The target is the transcriptional regulator MraZ from the Microgenomates group.

Target sequence: MVFYGEYIVSITTGGRVALPKKIRDGLTGGSVIITKGFGSCLAGYDKRDWENRANSLLDVSLLEKEEIEKRRILFSSTVYIDIDEQGRIVLPRGLRLFSSILKKVVIAGVGDHFEIWSLDRWELYIKEISSEEK

Starting minibinder: GEAEKQRTLKEFEAGMEEVLEAEEKLERMKRRSGREEKMLREVQANRMLMVLAFYSLDDDDDPEAFKRYQKAYKRFKKAIQ

Co-folded model of the target and the binder:
């Protein structure tokens, strides 16, 4: 699965967001995995791909404190969300609060997954990257 | 009315842009003084209160939500003076 593109999407009351068709085309089984992402965004994964990733993490020894802490954060923040017949998902309030999502988001494909950013945070991020390239 | 609601949404969006920009500036500082650390915590706390107030208005129809937003926004502005 390869996720591409940048899409600005509005969120409706209650946290509903329509996943762009190109993003939905990379998902199997009518659901998506959403977890807390790097940099105060949300990360979205195909369910099959996520389960393969999770199984790889579970094969690692639990003797290391850092691995246990990593697994705790990763699995405790992860939700399975059903995609409705109109291609929409409902983002839980806790995840919206974590990412400071209000009315507009950017959904960005980043290869093996996609990300959901508040529009304001995405614009600040892009501005920062552009400044560093000067 | 509709006009009042649209003005509320625009005010909210502008306030969110301000608080996120202030937070980013403080987070990017290589070294922060004790005062600047306190400022960052105040900015972050009030950002979260502003977002929670938005959800209270939008999801729960809470009639006091905008007052809570304004209070948090004023505290944020005071913290960065």
């Amino acid at each position: 699965m390869v996720f591409y593109g940048e899409y600005i999407v509005s969120i409706t009351t209650g946290g509903r967001v329509a996943l762009p068709k190109k993003i939905r085309d990379g998902l199997t089984g009518g659901s998506v995995i959403i977890t807390k992402g790097f940099g105060s965004c949300l990360a979205g994964y195909d369910k099959r791909d996520w389960e393969n990733r999770a199984n790889s993490l579970l094969d690692v020894s639990l003797l290391e404190k850092e691995e246990i802490e990593k697994r705790r954060i990763l699995f405790s923040s992860t939700v399975y969300i059903d995609i409705d017949e109109q291609g929409r998902i409902v983002l839980p309030r806790g995840l919206r609060l974590f990412s400071s999502i209000l009315k507009k988001v950017v959904i960005a494909g980043v290869g093996d997954h996609f990300e959901i950013w508040s529009l304001d945070r995405w614009e600040l991020y892009i501005k920062e990257i552009s400044s560093e390239e000067k | 009315g509709e006009a009042e609601k649209q003005r509320t949404l625009k005010e909210f969006e502008a306030g969110m842009e301000e608080v996120l920009e202030a937070e980013e500036k403080l987070e990017r500082m290589k070294r922060r003084s004790g005062r600047e650390e306190k400022m960052l915590r105040e900015v972050q706390a009030n950002r979260m209160l502003m977002v929670l107030a938005f959800y209270s208005l939008d999801d729960d129809d809470d009639p006091e939500a905008f007052k809570r937003y304004q209070k948090a926004y004023k505290r944020f502005k005071k913290a960065i003076q």

All structures and binding effects described here are computational predictions, not measurements.

Q: The binder's Arg47 hydrogen-bonds to the target's Ser100 but sits near the like-charged target residue Arg121. Should I worry that R47Q might hurt binding?

A: Yes, binding is predicted to worsen, and the variant cannot be placed on the target with confidence. Arginine may contribute more than the nearby repulsion costs. The starting design stays.

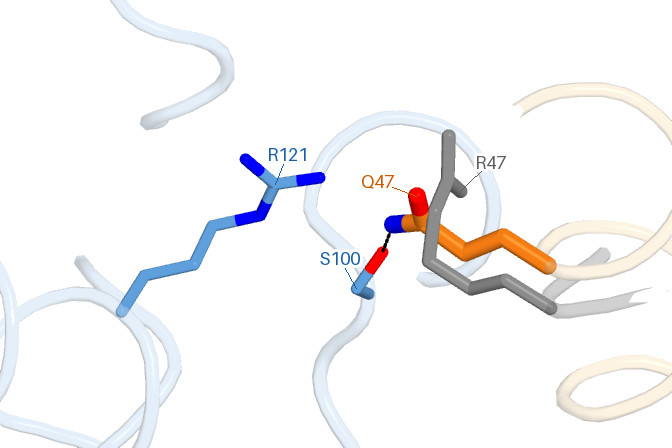
R47Q beside Ser100 and Arg121, with the old side chain in gray, the new one in orange and the target's residues in blue. The close-ups each come from a single predicted structure, whose polar contacts are dashed; the text counts only contacts that most of the models share.

Q: The binder's Glu17 only grazes the target's Asp120. Does the E17K variant bind less well than the starting design?

A: No, it is predicted to bind better. Lys17 lightly brushes the target's Asp120 and Glu123, while the binder's Leu20 loses its contact with Asp120. A positive charge probably suits these acidic neighbours better than a negative one. E17K is carried forward.

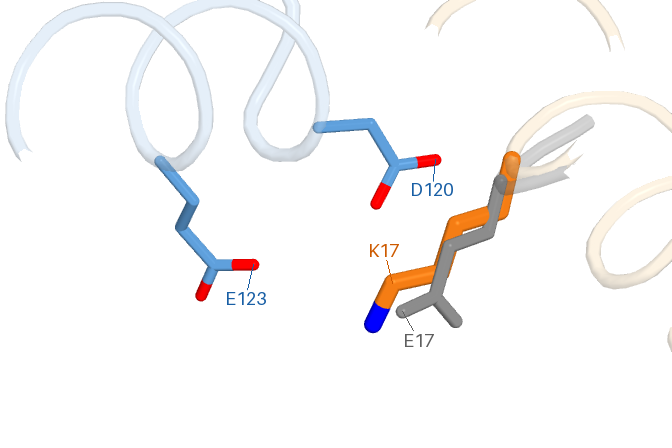
E17K near the target's Asp120 and Glu123.

Q: The binder's Glu21 rests against the target's Leu124, and its Asp58 forms a salt bridge with the target's Lys103. What is the predicted effect of E21M together with D58L?

A: Decline, and a large one. No reliable binding arrangement emerges. Losing the salt bridge could contribute, but this trial cannot separate the mutations, and neither is kept.

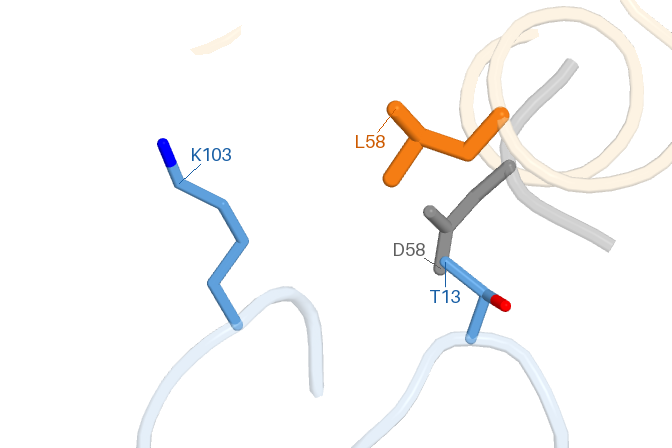
D58L with the target's Thr13 and Lys103.

Q: The binder's Glu23 makes a salt bridge with the target's Arg121, and its Arg28 lies against the target's Glu128. Do E23K and R28I together make the binder stickier?

A: No, it is predicted to be far less sticky, and its position on the target becomes uncertain. Lys23 would plausibly repel the arginine that glutamate attracts, though R28I may share the blame. Both are dropped.

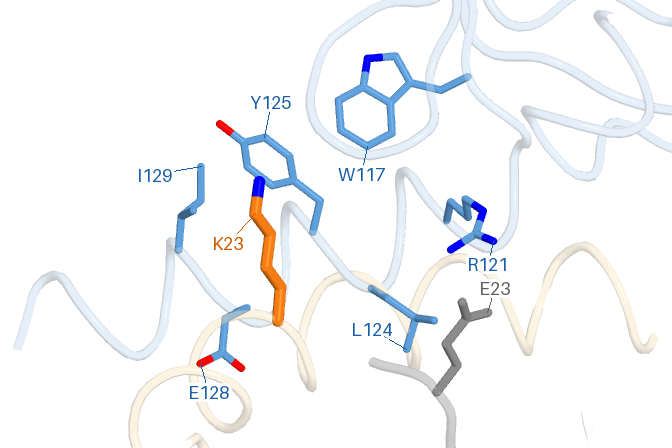
E23K laid onto the earlier design's pose, among target residues including Trp117, Arg121 and Leu124.

Q: The binder's Phe54 touches the target's Leu102 and Lys103. Its Asp59 hydrogen-bonds to the backbone of the target's Gly14 and forms salt bridges with Arg93 and Arg96. Does combining F54Y and D59E enhance affinity over the best design so far?

A: Yes, predicted affinity is greatly enhanced. Tyr54 touches only Leu102, while Glu59 keeps the salt bridges and settles against the target's Thr13 and Gly14. The binder's Asp58 trades its bridge to Lys103 for a hydrogen bond to Thr13. The longer acid may fit between the arginines and this loop more comfortably, although this trial alone cannot assign credit. Both mutations are carried forward.

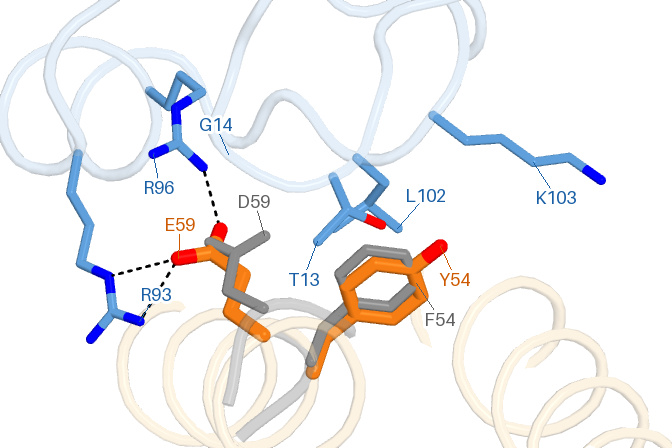
D59E and F54Y with the target's Thr13, Gly14, Arg93, Arg96, Leu102 and Lys103.

Q: The binder's Glu13 leans on the target's Leu102. Tighter or looser binding after E13M?

A: Much looser, by prediction. Met13 still touches Leu102, but packing is lost between the binder's Lys17 and the target's Asp120, and between the binder's Asp58 and the target's Thr13. Glutamate's charge may matter because the target's Lys103 is close, though the contacts do not fully explain so large a drop. Glu13 stays.

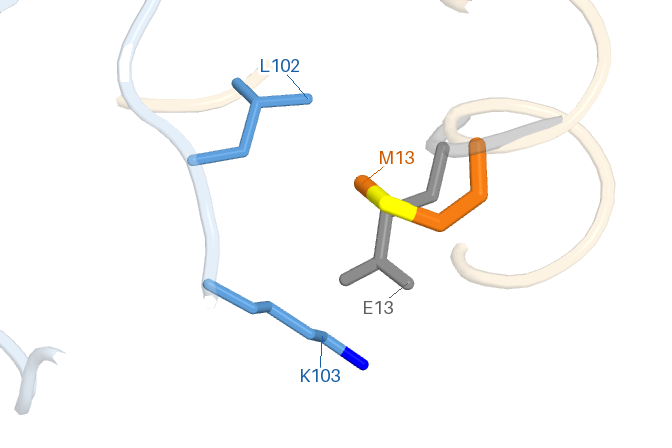
E13M beside the target's Leu102 and Lys103.

Q: The binder's Asp58 sits against the target's Thr13 and hydrogen-bonds to it. Is there reason to fear that D58N might spoil binding?

A: Yes, binding is predicted to worsen sharply. Asn58 still touches Thr13 but loses the hydrogen bond, and the binder's Glu13 comes away from the target's Leu102. Asparagine is about the size of aspartate, so the charged group, a stronger hydrogen-bond acceptor, is probably what counts. Asp58 stays.

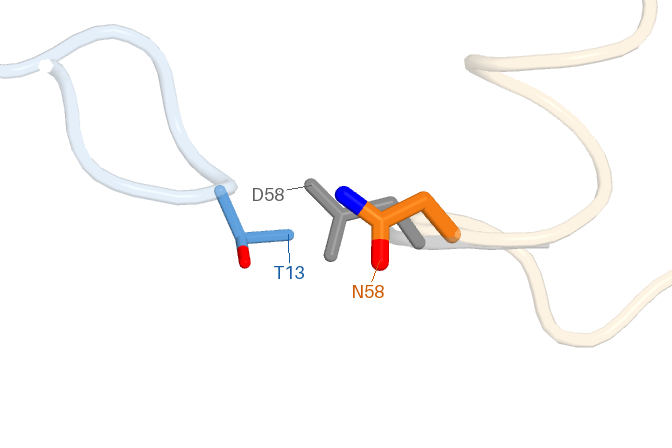
D58N next to the target's Thr13.

Q: The binder's Glu21 contacts the target's Leu124. Does the E21Y variant bind less well than the best design so far?

A: No, it is expected to bind about as well. Tyr21 meets the same leucine and finds no new partner, so the ring seems to offer little beyond what glutamate's carbon chain supplies. The mutation is not kept.

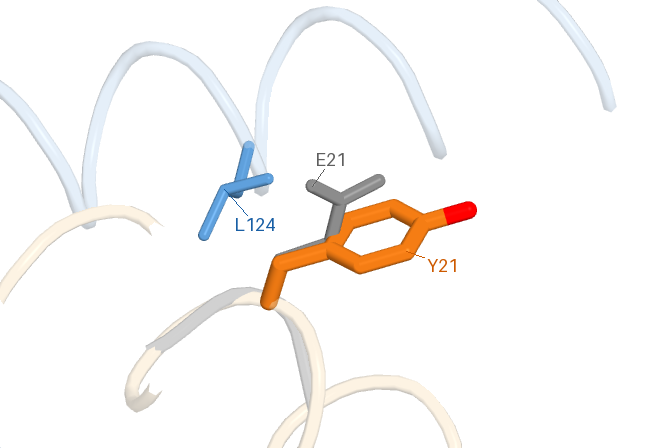
E21Y next to the target's Leu124.

Q: The binder's Met48 lies against the target's Leu97. Which verdict describes the predicted consequence of M48D for binding?

A: Improvement. Asp48 still contacts Leu97. Elsewhere, the binder's Glu24 gains contact with the target's Leu124, and its Arg47 loses the hydrogen bond to the target's Ser100. An acid is an odd partner for leucine, and the contacts give no clear explanation; a small shift in how the binder sits is one possibility. M48D is carried forward.

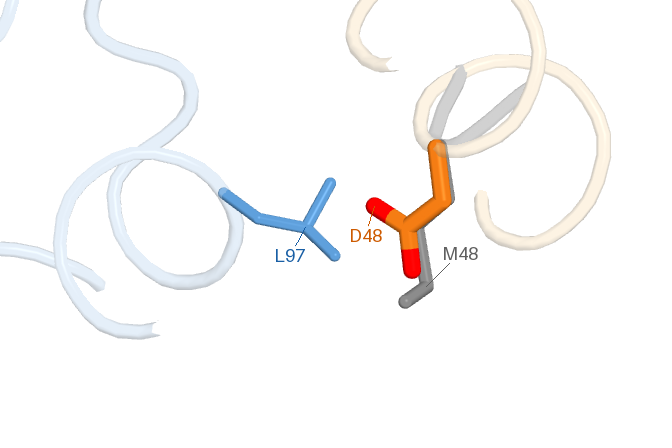
M48D beside the target's Leu97.

Q: The binder's Tyr55 nestles against the target's Arg93, Arg96 and Leu97, and hydrogen-bonds to the target backbone at Arg96, Leu97 and Ile101. Does Y55E make the binder stickier?

A: No, it is modelled as about equally sticky. Glu55 touches Arg93 and forms a salt bridge with Arg96. The binder's Glu13 and Glu59 also gain packing with the target's Lys103 and Arg93, respectively. Charge attraction may make up for the lost ring and backbone bonds. Tyr55 stays.

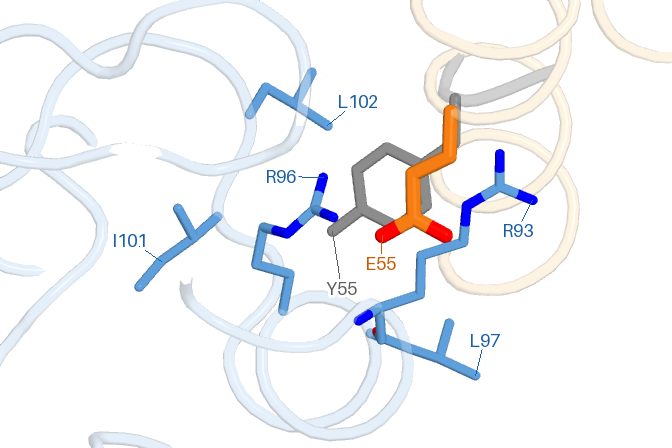
Y55E among the target's Arg93, Arg96, Leu97, Ile101 and Leu102.

Q: The binder's Tyr54 rests on the target's Leu102. Does restoring phenylalanine with Y54F enhance affinity over the best design so far?

A: No, computed affinity is comparable. Phe54 touches the target's Leu102 and Lys103. The hydroxyl appears dispensable, which suggests that D59E supplies most of the gain from the earlier pairing with F54Y. Tyr54 is retained.

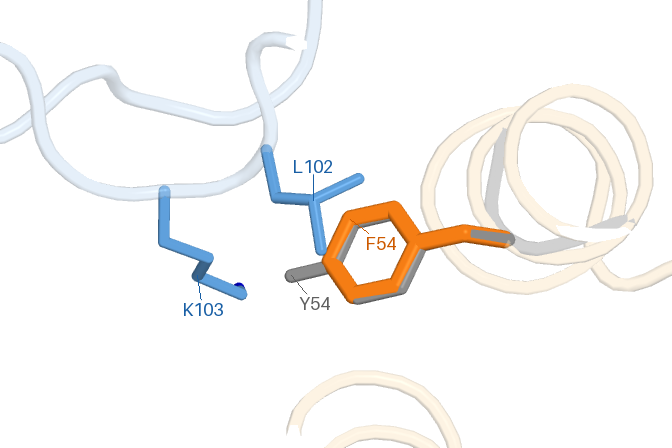
Y54F with the target's Leu102 and Lys103.

Q: The binder's Tyr55 offers both a ring and a hydroxyl to the target around Arg93, Arg96 and Leu97. Is binding tighter or looser after Y55L?

A: Neither, really, in the prediction. Leu55 keeps only the Arg93 contact, while the binder's Glu59 gains a hydrogen bond to the backbone of the target's Gly14. That bond may compensate, or tyrosine's contacts may matter less than they appear to. The mutation is set aside.

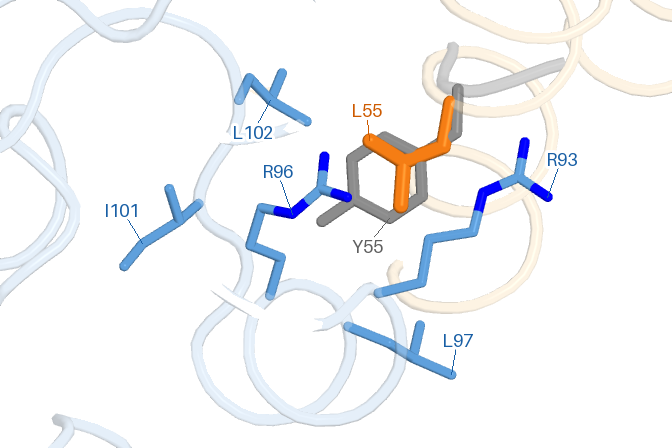
Y55L among the target's Arg93, Arg96, Leu97, Ile101 and Leu102.

Q: D58L, this time alone, replaces the binder aspartate that hydrogen-bonds to the target's Thr13. Should I be concerned about binding?

A: Yes, it is predicted to weaken. Leu58 hardly reaches Thr13, and the binder's Val51 loses contact with the target's Leu102, although its Glu13 gains a salt bridge with the target's Lys103. As with asparagine, the missing hydrogen bond is a likely cause. Asp58 remains.

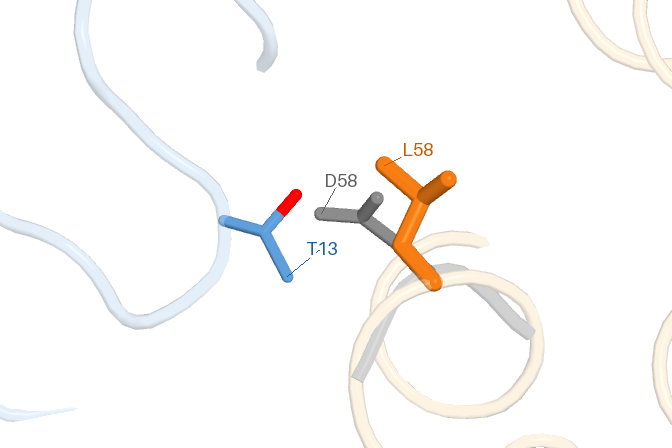
D58L next to the target's Thr13.

Q: The binder's Arg28 lies alongside the target's Glu128. Does the R28L variant bind less well than the best design so far?

A: No, about equally well, according to the prediction. Leu28 keeps the contact with Glu128, suggesting that a positive charge adds little here. The mutation is not adopted.

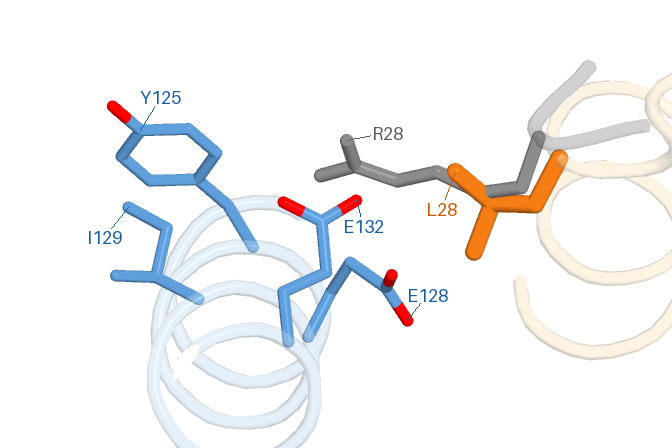
R28L with the target's Tyr125, Glu128, Ile129 and Glu132.

Q: The binder's Leu20 presses against the target's Arg121. What change in binding is predicted for L20F?

A: Negligible. Phe20 reaches the target's Ser100 and Asp120 as well as Arg121, but the binder's Glu24 loses touch with the target's Leu124. The gains and the loss may cancel, and Leu20 stays.

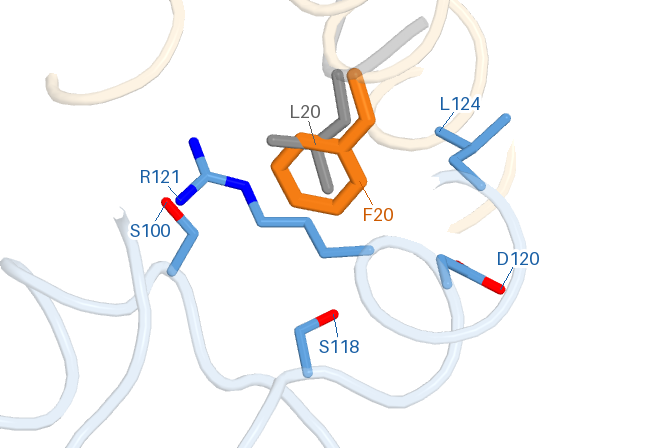
L20F among the target's Ser100, Ser118, Asp120, Arg121 and Leu124.

Q: The binder's Glu59 touches the target's Gly14 and forms salt bridges with its Arg93 and Arg96. Does E59H make the binder stickier?

A: No, it is expected to be less sticky. His59 contacts the target's Thr13 and makes no salt bridges, while the binder's Asp58 loses its hold on Thr13. A mostly neutral ring probably cannot stand in for an acid beside these arginines. Glu59 stays.

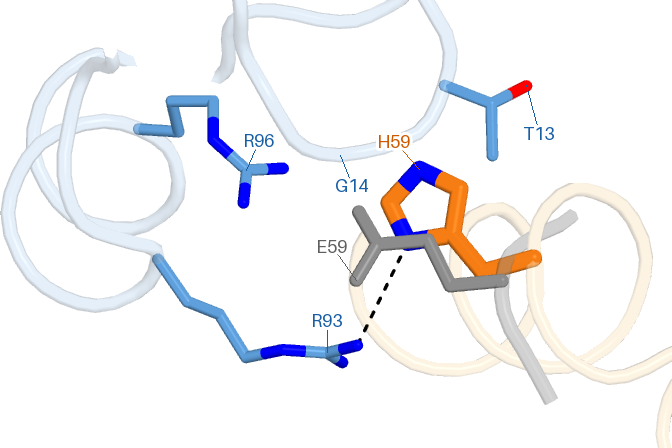
E59H with the target's Thr13, Gly14, Arg93 and Arg96.

Q: The binder's Leu52 and Tyr55 both touch the target's Leu97, and Tyr55 also engages the target's Arg93, Arg96 and nearby backbone. Does L52Y with Y55V enhance affinity over the best design so far?

A: No, predicted affinity is diminished. Tyr52 only skims Leu97, and Val55 touches just Arg93. Other replacements at position 55 are tolerated, so suspicion falls on L52Y or on loosening both residues from Leu97 at once, but valine itself cannot be cleared. Neither mutation is kept.

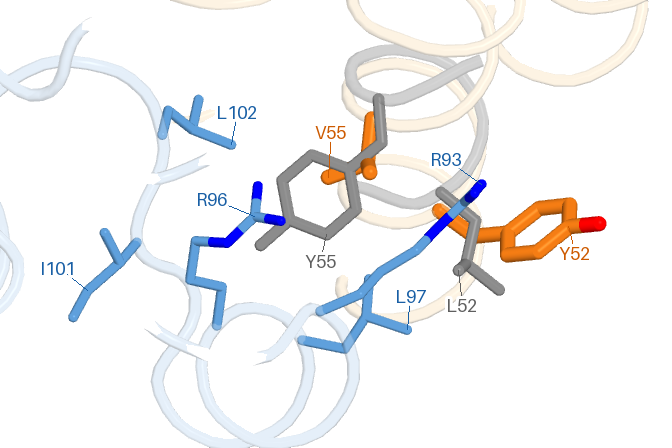
Y55V and L52Y with the target's Arg93, Arg96, Leu97, Ile101 and Leu102.

Q: R28K puts a different positive side chain where the binder's Arg28 touches the target's Glu128. Tighter or looser?

A: Neither, as far as the prediction shows. Lys28 keeps the contact and adds a salt bridge with Glu128. Arginine, leucine and lysine all fare alike, perhaps because water weakens charge pairing at this spot. Arg28 stays.

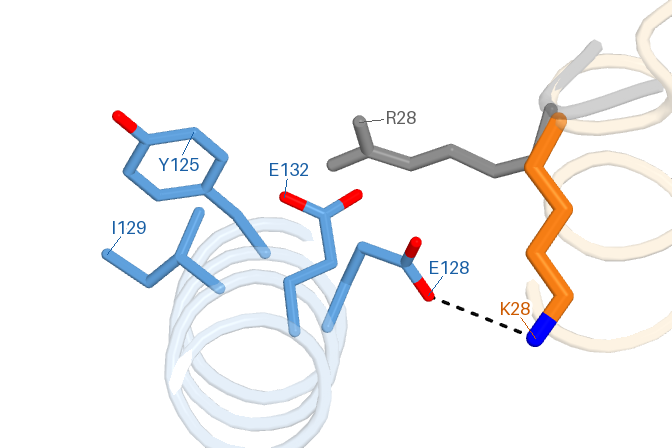
R28K with the target's Tyr125, Glu128, Ile129 and Glu132.

The best design overall carries E17K, M48D, F54Y and D59E. It is predicted to bind far better than the starting design, with a confidently modelled interface.

Final sequence: GEAEKQRTLKEFEAGMKEVLEAEEKLERMKRRSGREEKMLREVQANRDLMVLAYYSLDEDDDPEAFKRYQKAYKRFKKAIQ

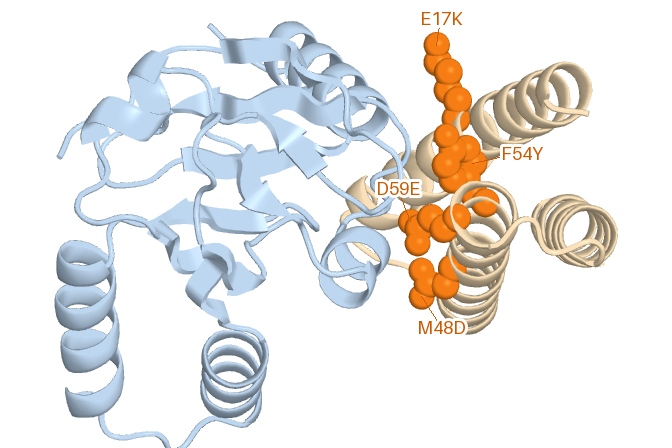
The whole final complex, with the target in pale blue, the binder in pale orange and the side chains that differ from the start as orange spheres.

The predictions most clearly favor acidic side chains on the binder's second helix. Aspartate at 58 hydrogen-bonds to the target's Thr13, and glutamate at 59 pairs with the target's Arg93 and Arg96. The binder's Asp60 also pairs with Arg93, though it is never varied. On the same helix, Val51, Leu52 and either aromatic residue tried at 54 provide hydrophobic cover for the target's Leu97 and Leu102. Aspartate is favored over methionine at 48, and arginine over glutamine at 47, for less certain reasons.

On the binder's first helix, the predictions favor glutamate at 13 near the target's Leu102 and Lys103, lysine at 17 near the target's Asp120, and probably glutamate at 23 opposite the target's Arg121. Binder positions 20, 21, 28 and 55 accept the single replacements tried, and added contacts there bring no clear predicted gain.

The predictions argue against removing the negative charge at binder positions 13, 58 or 59, even with a close mimic such as asparagine at 58. They also argue against combining E23K with R28I, or changing positions 52 and 55 together in a way that loosens their packing against the target's Leu97.